# Reading a nanobody interface on peptidyl-tRNA hydrolase

The starting design is a 124-residue nanobody that sits across helices and strands of an animal peptidyl-tRNA hydrolase. Every structure and every shift in binding described here comes from computation, and none has been checked by experiment.

Target sequence: MTSLVQYVVVRGDLYHKMKWPIGAMIAQACHACTSIICLYKDDPNVLEYTADLDNMRKVVLEAKDEENLCSLAEALQQNDVDSKLWIEQPENIATCLVTKPYKKEDVQRFFKNLKLFK

Starting nanobody: EVQVVESGGGLVQPGGSLRLSCAASGFESSLEIASMAWYRQAPGNQHERVAIIMSGGSTNYRDSVKGRFTISRDNAKNTGYLQMNSLKSEDTAVYYCATLVIDPAEGQKIRRYWGQGTQVTVSS

The two are predicted to dock like this:
Amino acid sequence: MTSLVQYVVVRGDLYHKMKWPIGAMIAQACHACTSIICLYKDDPNVLEYTADLDNMRKVVLEAKDEENLCSLAEALQQNDVDSKLWIEQPENIATCLVTKPYKKEDVQRFFKNLKLFK
Amino acid sequence: EVQVVESGGGLVQPGGSLRLSCAASGFESSLEIASMAWYRQAPGNQHERVAIIMSGGSTNYRDSVKGRFTISRDNAKNTGYLQMNSLKSEDTAVYYCATLVIDPAEGQKIRRYWGQGTQVTVSS
């Protein structure tokens, strides 16, 4: 059983304020998660995470808005935490940020102020 | 190669107006510019963000400038603007434009570019 977790951050305002359908919100997370696993397919954490396909844990949180999401992506990059920011076309807006799988204690400090997406 | 240049600063009386411009060049398209923001720094003070506009059009303002300042961007010109109305002496500062750029190349690189600043002085 792996101790690795993937953080998934969606924009809460898309759902709560702009009233995007729940299916569209789920699609953003799916896009981001698929993309980062492929991008980092040879990474040791990704290999460990995907070696146990029935236990790929995720924590799904929400950011307040696009600015909050982009600021988080910048902070992760500055601290060498690998992530993927999904840019939705044709609107060309950031919608979802995901990390590579990490041990929770290695990255949780970046997410402590975010709430679960409900 | 990427350049960010501010203009439009100057001397103005209290209650006056100025319009700052932030010209960004060296990009393939404005689609790479995720945000344009204005910061200011008065002598003896820390940098503070005044306003920000995201690629999708959403904006945020510092409370002290809300209702007086308006940020906008013209994607066709890669240019951002800060319309400053009802200026006060406490608005005196060097104003800096910052762009946050998301480059899709090389696994998605996030970069921040700063201009050199433009002086705004509000004085009778």
């Amino acid at each position: 059983m792996t101790s690795l977790v993937q953080y998934v951050v969606v924009r809460g305002d898309l759902y709560h304020k702009m009233k995007w359908p729940i299916g569209a919100m789920i699609a953003q997370a799916c896009h981001a998660c698929t993309s980062i696993i492929c991008l980092y397919k040879d990474d040791p954490n990704v290999l460990e995470y995907t070696a146990d396909l029935d236990n790929m844990r995720k924590v799904v949180l929400e950011a307040k808005d696009e600015e909050n999401l982009c600021s988080l992506a910048e902070a992760l990059q500055q601290n060498d935490v690998d992530s993927k920011l999904w840019i939705e076309q044709p609107e060309n807006i950031a919608t979802c940020l995901v990390t590579k799988p990490y041990k929770k204690e290695d990255v949780q400090r970046f997410f402590k102020n975010l709430k679960l997406f409900k | 190669e990427v350049q960010v240049v501010e203009s439009g600063g100057g001397l103005v009386q209290p209650g006056g107006s100025l319009r700052l411009s932030c010209a960004a060049s060296g990009f393939e398209s404005s689609l790479e510019i995720a945000s344009m923001a204005w910061y200011r720094q008065a002598p003896g003070n820390q940098h503070e963000r005044v306003a920000i506009i995201m690629s999708g059009g959403s904006t945020n303002y510092r409370d002290s400038v809300k209702g007086r300042f308006t940020i906008s961007r013209d994607n066709a010109k890669n240019t951002g603007y800060l319309q400053m109305n009802s200026l006060k002496s406490e608005d005196t500062a060097v104003y800096y434009c910052a762009t946050l750029v998301i480059d899709p190349a090389e696994g998605q690189k996030i970069r921040r570019y700063w201009g050199q600043g433009t002086q705004v002085t509000v004085s009778s």

Residues are numbered sequentially along each chain, not by an antibody scheme. The binder's framework residue R49 forms a salt bridge with target E67, which I52 and N60 of CDR2 also contact, while binder M54 lies against target E66, E67 and C70. In CDR3, R112 pairs with target E74, I110 rests on target A73, E74 and Q77, and Q108 hydrogen-bonds to the backbone of target L85. Binder L31 and S55 both reach target N92.

## 1. E32→V

E32, in CDR1, has no steady contact with the target. Does the E32→V variant show enhanced affinity over the starting design? Yes, predicted affinity is enhanced, and this variant becomes the current lead.

The valine settles against target N92. A compact nonpolar side chain probably fits this spot better than a charged one that prefers to stay in water.

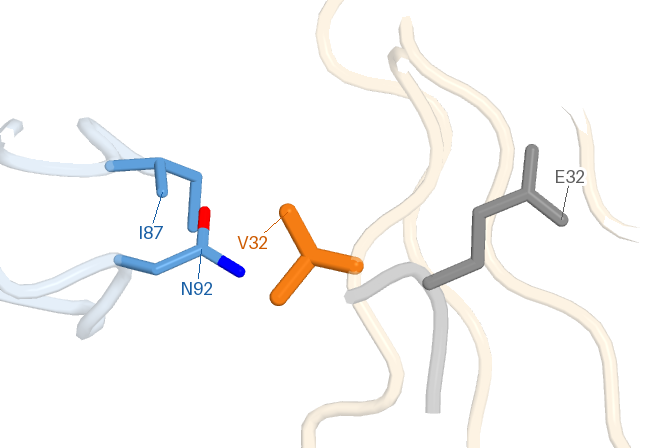
E32→V near target I87 and N92, with the old side chain in gray, the new one in orange and target residues in blue. Only one of the repeated predictions is pictured each time, with dashes for its possible hydrogen bonds; the text goes by what most predictions agree on, which may be fewer bonds.

## 2. G56→N and L100→V

G56 in CDR2 grazes target E66 and I93, and L100 in CDR3 grazes target C70 and E74. Imagine the current lead with only G56→N and L100→V added: how would its affinity compare? It is predicted to be far lower, so neither replacement is kept.

The variant cannot be placed reliably on the target. Losing glycine's backbone freedom or leucine's reach could be responsible, but this pairing cannot separate them.

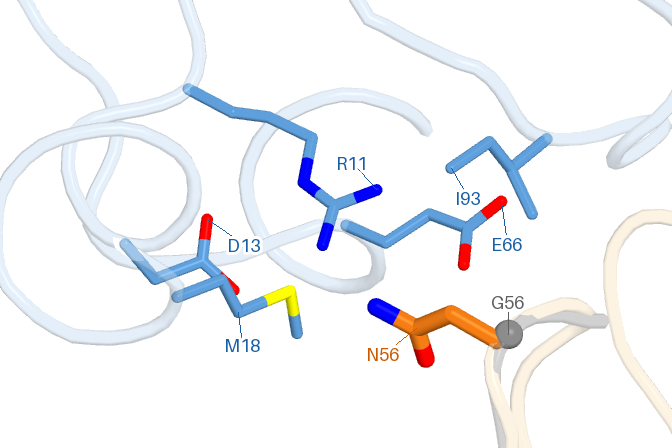
G56→N, laid onto the earlier design's pose, with target R11, D13, M18, E66 and I93.

## 3. S55→R

S55 in CDR2 hydrogen-bonds to target E66 and the backbone of target N92. Is S55→R a replacement you would regret ordering? Not really: predicted binding is about the same, and the lead stays as it is.

Arginine leans on target N92 but makes neither hydrogen bond. The new packing may roughly repay that loss, and no salt bridge appears despite the acidic neighbors.

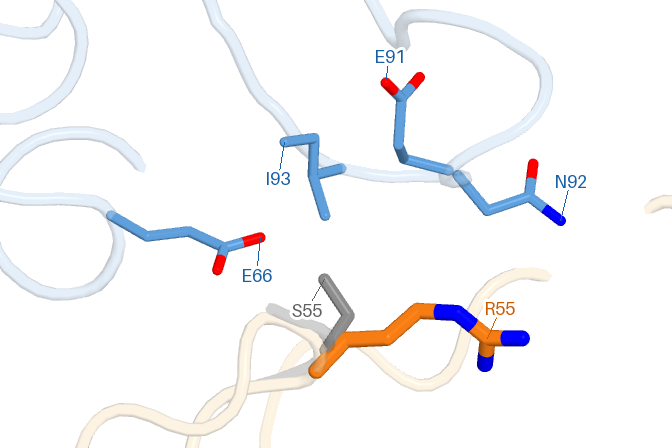
S55→R with target E66, E91, N92 and I93.

## 4. L100→N

Binder L100 makes only glancing contact with target C70 and E74. Would L100→N make the binder better? Probably not; it looks far worse in the prediction, and leucine stays.

No dependable binding arrangement emerges, and leucine's light contacts do not explain so large a drop. It may support the shape of CDR3 in a way that polar asparagine cannot. The shorter valine in variant 2 could have had a related problem.

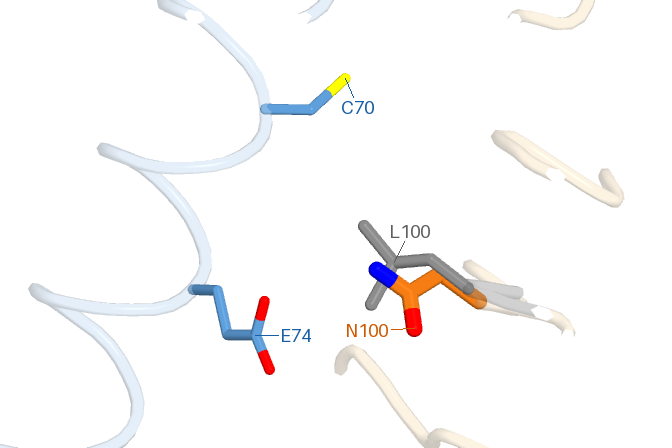
L100→N with target C70 and E74.

## 5. V32→N and Q108→W

Binder V32 rests against target N92, while Q108 lies along target K84 and L85 and hydrogen-bonds to the latter's backbone. Is combining V32→N with Q108→W harmful or helpful? Very harmful to predicted binding, so both are set aside.

The variant's position on the target is too uncertain to read contacts from. Tryptophan may be too bulky beside the strand, or asparagine may undo valine's packing, and neither can be blamed alone.

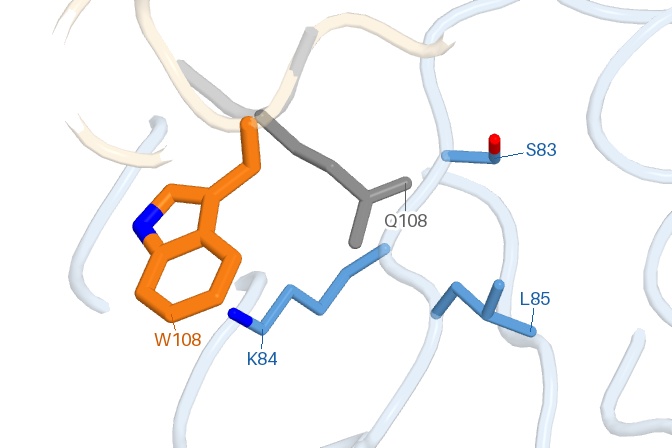
Q108→W with target S83, K84 and L85.

## 6. G107→K

G107 in CDR3 just brushes target L39. Does the G107→K variant show enhanced affinity over the current lead? Yes, computed affinity rises, and K107 is carried forward alongside V32.

Lysine reaches target Y40. No salt bridge appears, so the likely benefit is its long hydrocarbon stem lying against the tyrosine, a surface glycine has no side chain to reach.

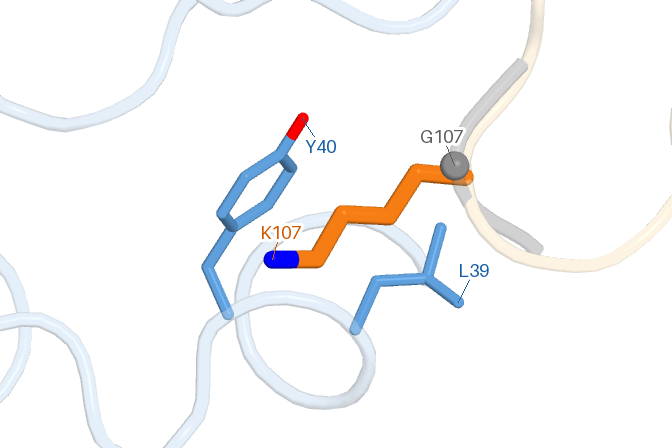
G107→K with target L39 and Y40.

## 7. M54→L

M54 in CDR2 spans target E66, E67 and C70. If a binder differed from the current lead only by M54→L, how would its affinity compare? The prediction puts it far lower, and methionine stays.

Leucine keeps only the contact with target E66. Binder V32 also leaves target N92, and binder G56 loses a backbone hydrogen bond to target E66, although binder E106 now meets target L39. Methionine's flexible, unbranched chain seems to follow this helix in a way that branched leucine cannot.

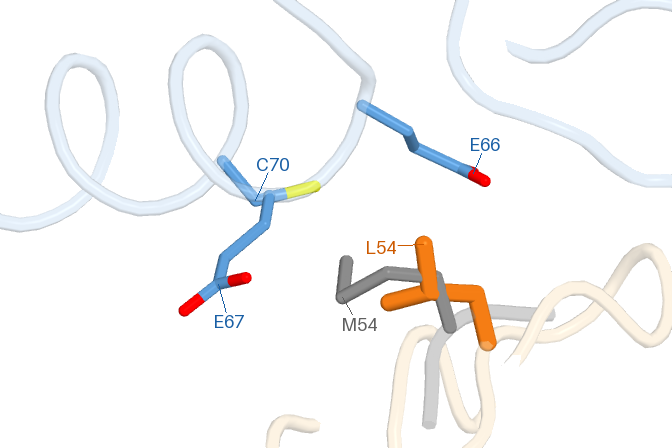
M54→L with target E66, E67 and C70.

## 8. P104→L

P104 in CDR3 has no lasting target contact in the current lead. Would you regret ordering P104→L? Not really, since binding is expected to be about unchanged, but the replacement is not adopted.

Leucine does reach target I87. That nonpolar contact may be offset by the loss of proline's stiffening effect on the loop.

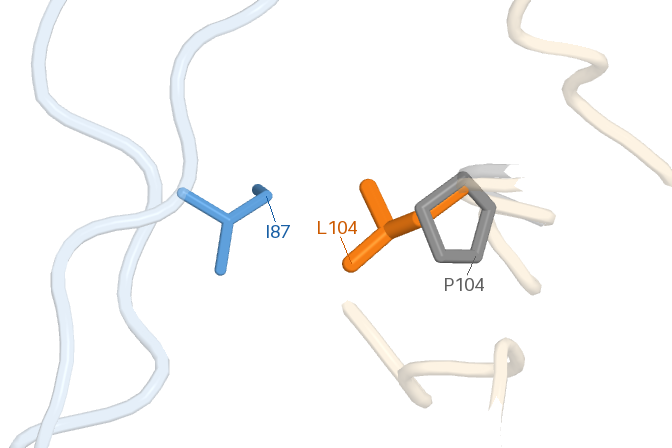
P104→L with target I87.

## 9. A34→L

A34 in CDR1 sits at the edge of contact with target C70. Would A34→L improve the binder? Probably not; modelled binding looks unchanged, and the lead keeps its alanine.

Leucine fits against target C70 and L85, and binder I102 gains contact with target I87. These additions look chemically suitable, and the contacts do not explain why they bring no clear benefit.

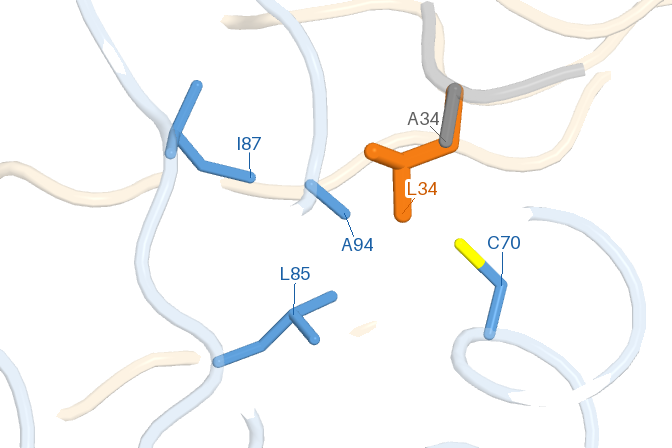
A34→L with target C70, L85, I87 and A94.

## 10. A34→L and E106→G

Binder A34 lightly touches target C70, as E106 in CDR3 does target L39. Is A34→L together with E106→G harmful or helpful? Helpful, according to the prediction, and both replacements join the current lead.

L34 rests on target C70. The backbones of binder G106 and P104 now hydrogen-bond to target K84, while binder I102 and P104 meet target I87. Because A34→L alone changes little, the gain points to E106→G, possibly in cooperation with the leucine. Glycine probably lets the loop bend closer to the strand.

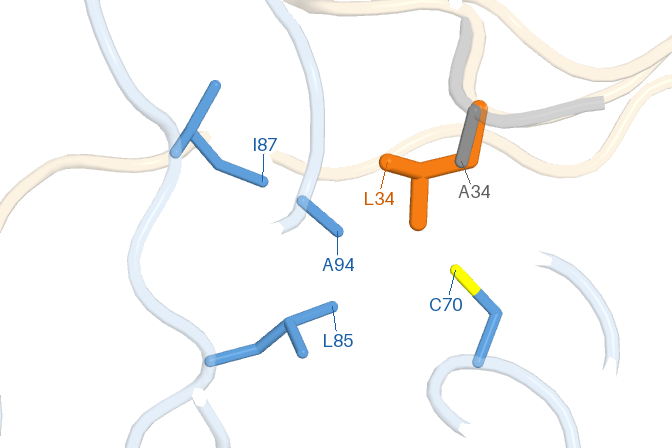
A34→L in the paired variant, with target C70, L85, I87 and A94.

## 11. I52→G and M54→N

In CDR2, I52 lies against target E67, and M54 covers target E66, E67 and C70. Picture the current lead with I52→G and M54→N: where would its affinity fall? Far below the lead's, by computation, so the pair is dropped.

G52 has no steady contact, and N54 holds only target E66, though with a hydrogen bond. Binder G56 loses its bond to target E66, and binder L100 loses contact with target E74. Reduced nonpolar cover over the helix is a plausible cause, consistent with variant 7, but each replacement's share is unknown.

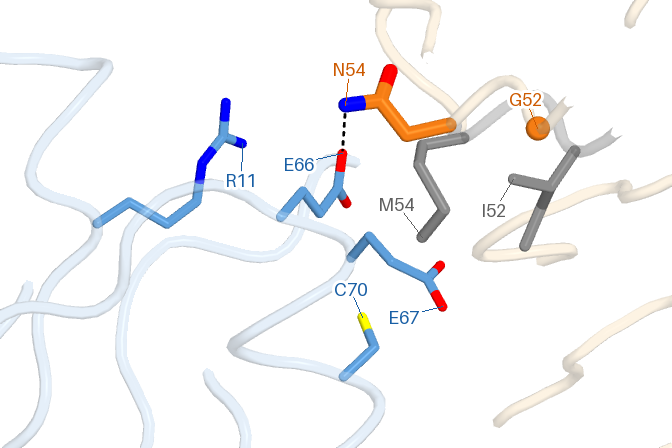
M54→N and I52→G with target R11, E66, E67 and C70.

## 12. G106→L

Binder G106 hydrogen-bonds through its backbone to target K84. Does G106→L enhance affinity over the current lead? No, predicted affinity is diminished, and glycine stays.

Leucine contacts target L39 instead of bonding to K84. Binder K107 loses its own contact with target L39, and binder L100 leaves target E74. A side chain here appears to draw the loop out of the arrangement glycine allows.

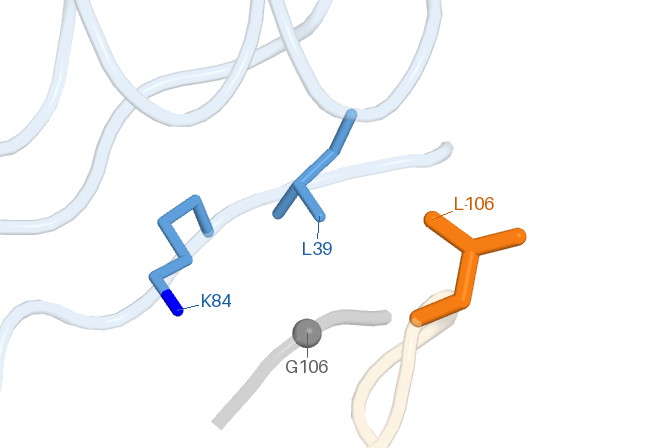
G106→L with target L39 and K84.

## 13. I110→L

I110 in CDR3 sits on target A73 and E74, with a backbone hydrogen bond to target Q77. Is I110→L an order you would regret? Not really; computed binding is about level, and the lead keeps isoleucine.

Leucine preserves all of these contacts. This patch of helix apparently accepts either branching pattern, and the hydrogen bond does not involve the binder's side chain.

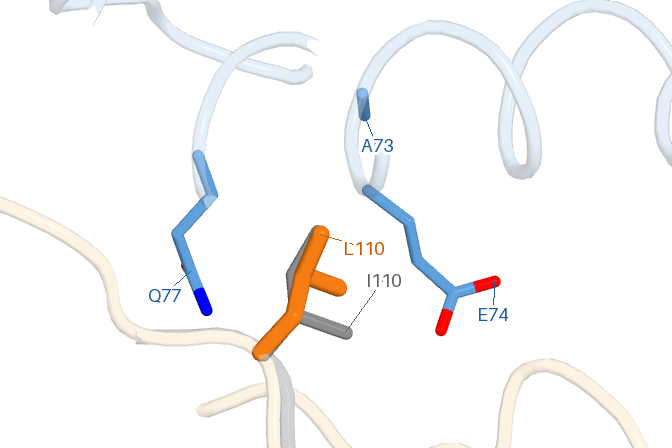
I110→L with target A73, E74 and Q77.

## 14. I102→Y

I102 in CDR3 nestles against target L85 and I87. Would I102→Y make a better binder? Probably not; predicted binding is worse, so it is not kept.

Tyrosine retains both contacts and hydrogen-bonds to the backbone of target L85, while binder V32 and L34 gain contact with target I87 and L85, respectively. However, binder P104 leaves target I87, and binder G106 and Q108 lose their hold on target K84. The larger ring likely makes room for itself at the expense of the rest of the loop.

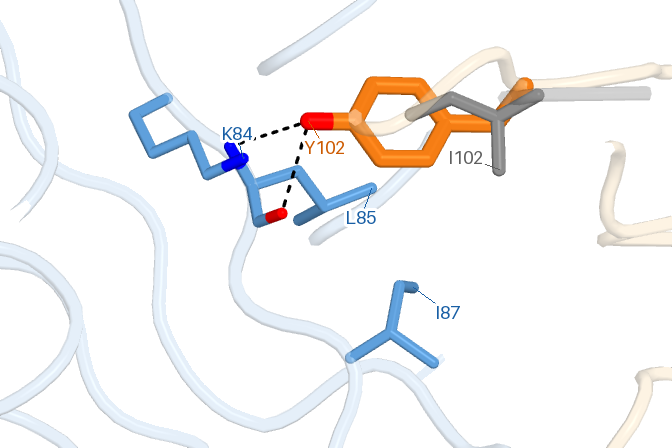
I102→Y with target K84, L85 and I87.

## 15. G106→W

In the current lead, the backbone of G106 bonds to target K84. Is G106→W harmful or helpful? Harmful, apparently: modelled binding weakens, and the lead is unchanged.

Tryptophan lies against target L39, and the bond to target K84 disappears. Binder P104 loses target K84 and I87, and binder L100 loses target E74. Glutamate, leucine and tryptophan all lack glycine's backbone bond here, suggesting that what matters is having no side chain.

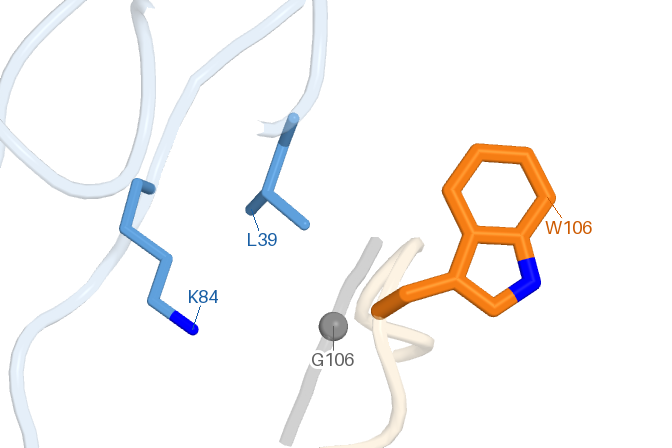
G106→W with target L39 and K84.

## 16. P104→F

Binder P104 now rests on target I87 and makes a backbone hydrogen bond to target K84. Does P104→F show enhanced affinity over the current lead? No, the two are predicted to be comparable, and proline stays.

Phenylalanine only skims target K84 and Q89. Meanwhile, binder L34 reaches target L85 and binder Q108 hydrogen-bonds to the side chain and backbone of target S83, which may compensate.

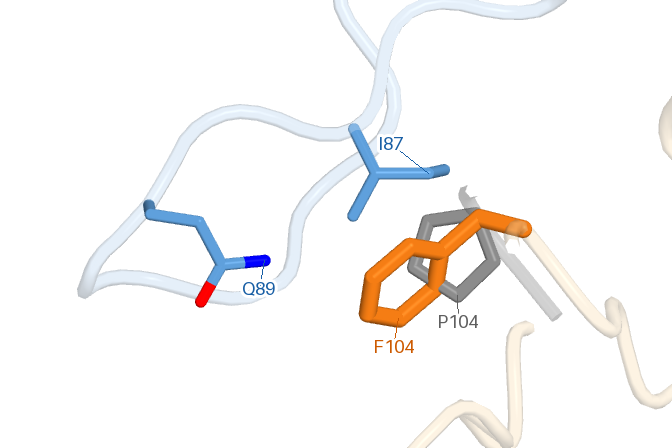
P104→F with target I87 and Q89.

## What this target wants

The best design overall is variant 10, which carries E32→V, A34→L, E106→G and G107→K. It is predicted to bind far better than the start, and its interface is modelled with confidence.

Final nanobody: EVQVVESGGGLVQPGGSLRLSCAASGFESSLVILSMAWYRQAPGNQHERVAIIMSGGSTNYRDSVKGRFTISRDNAKNTGYLQMNSLKSEDTAVYYCATLVIDPAGKQKIRRYWGQGTQVTVSS

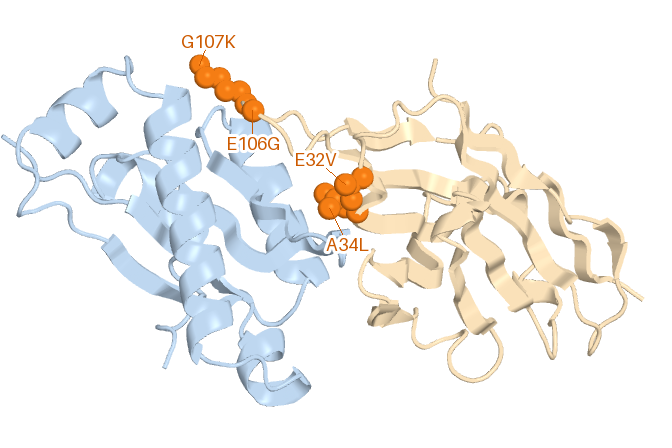
The whole final complex, with the target in pale blue, the binder in pale orange and side chains that differ from the start as orange spheres.

Along the target helix from E66 to Q77, the predictions favor nonpolar cover flanked by positive charges. Binder R49 and R112 pair with target E67 and E74, though neither arginine is varied here. Flexible M54 and nonpolar L100 are the clearest residues to preserve, with I52 and L34 adding packing, while binder position 110 accepts isoleucine or leucine.

On the target's strands, the predictions favor a close fit from the binder: a small nonpolar residue at 32, isoleucine over tyrosine at 102, and glycine at 106, with Q108 bonding to the target backbone. A long lysine at binder position 107 extends the interface to target L39 and Y40. Binder positions 55 and 104 tolerate the replacements tried, without benefit.

The changes to avoid, as far as the predictions go, are branching at binder position 54, a short polar residue at 100, and added bulk at 102 or 106, where new contacts come at the cost of those the loop already makes.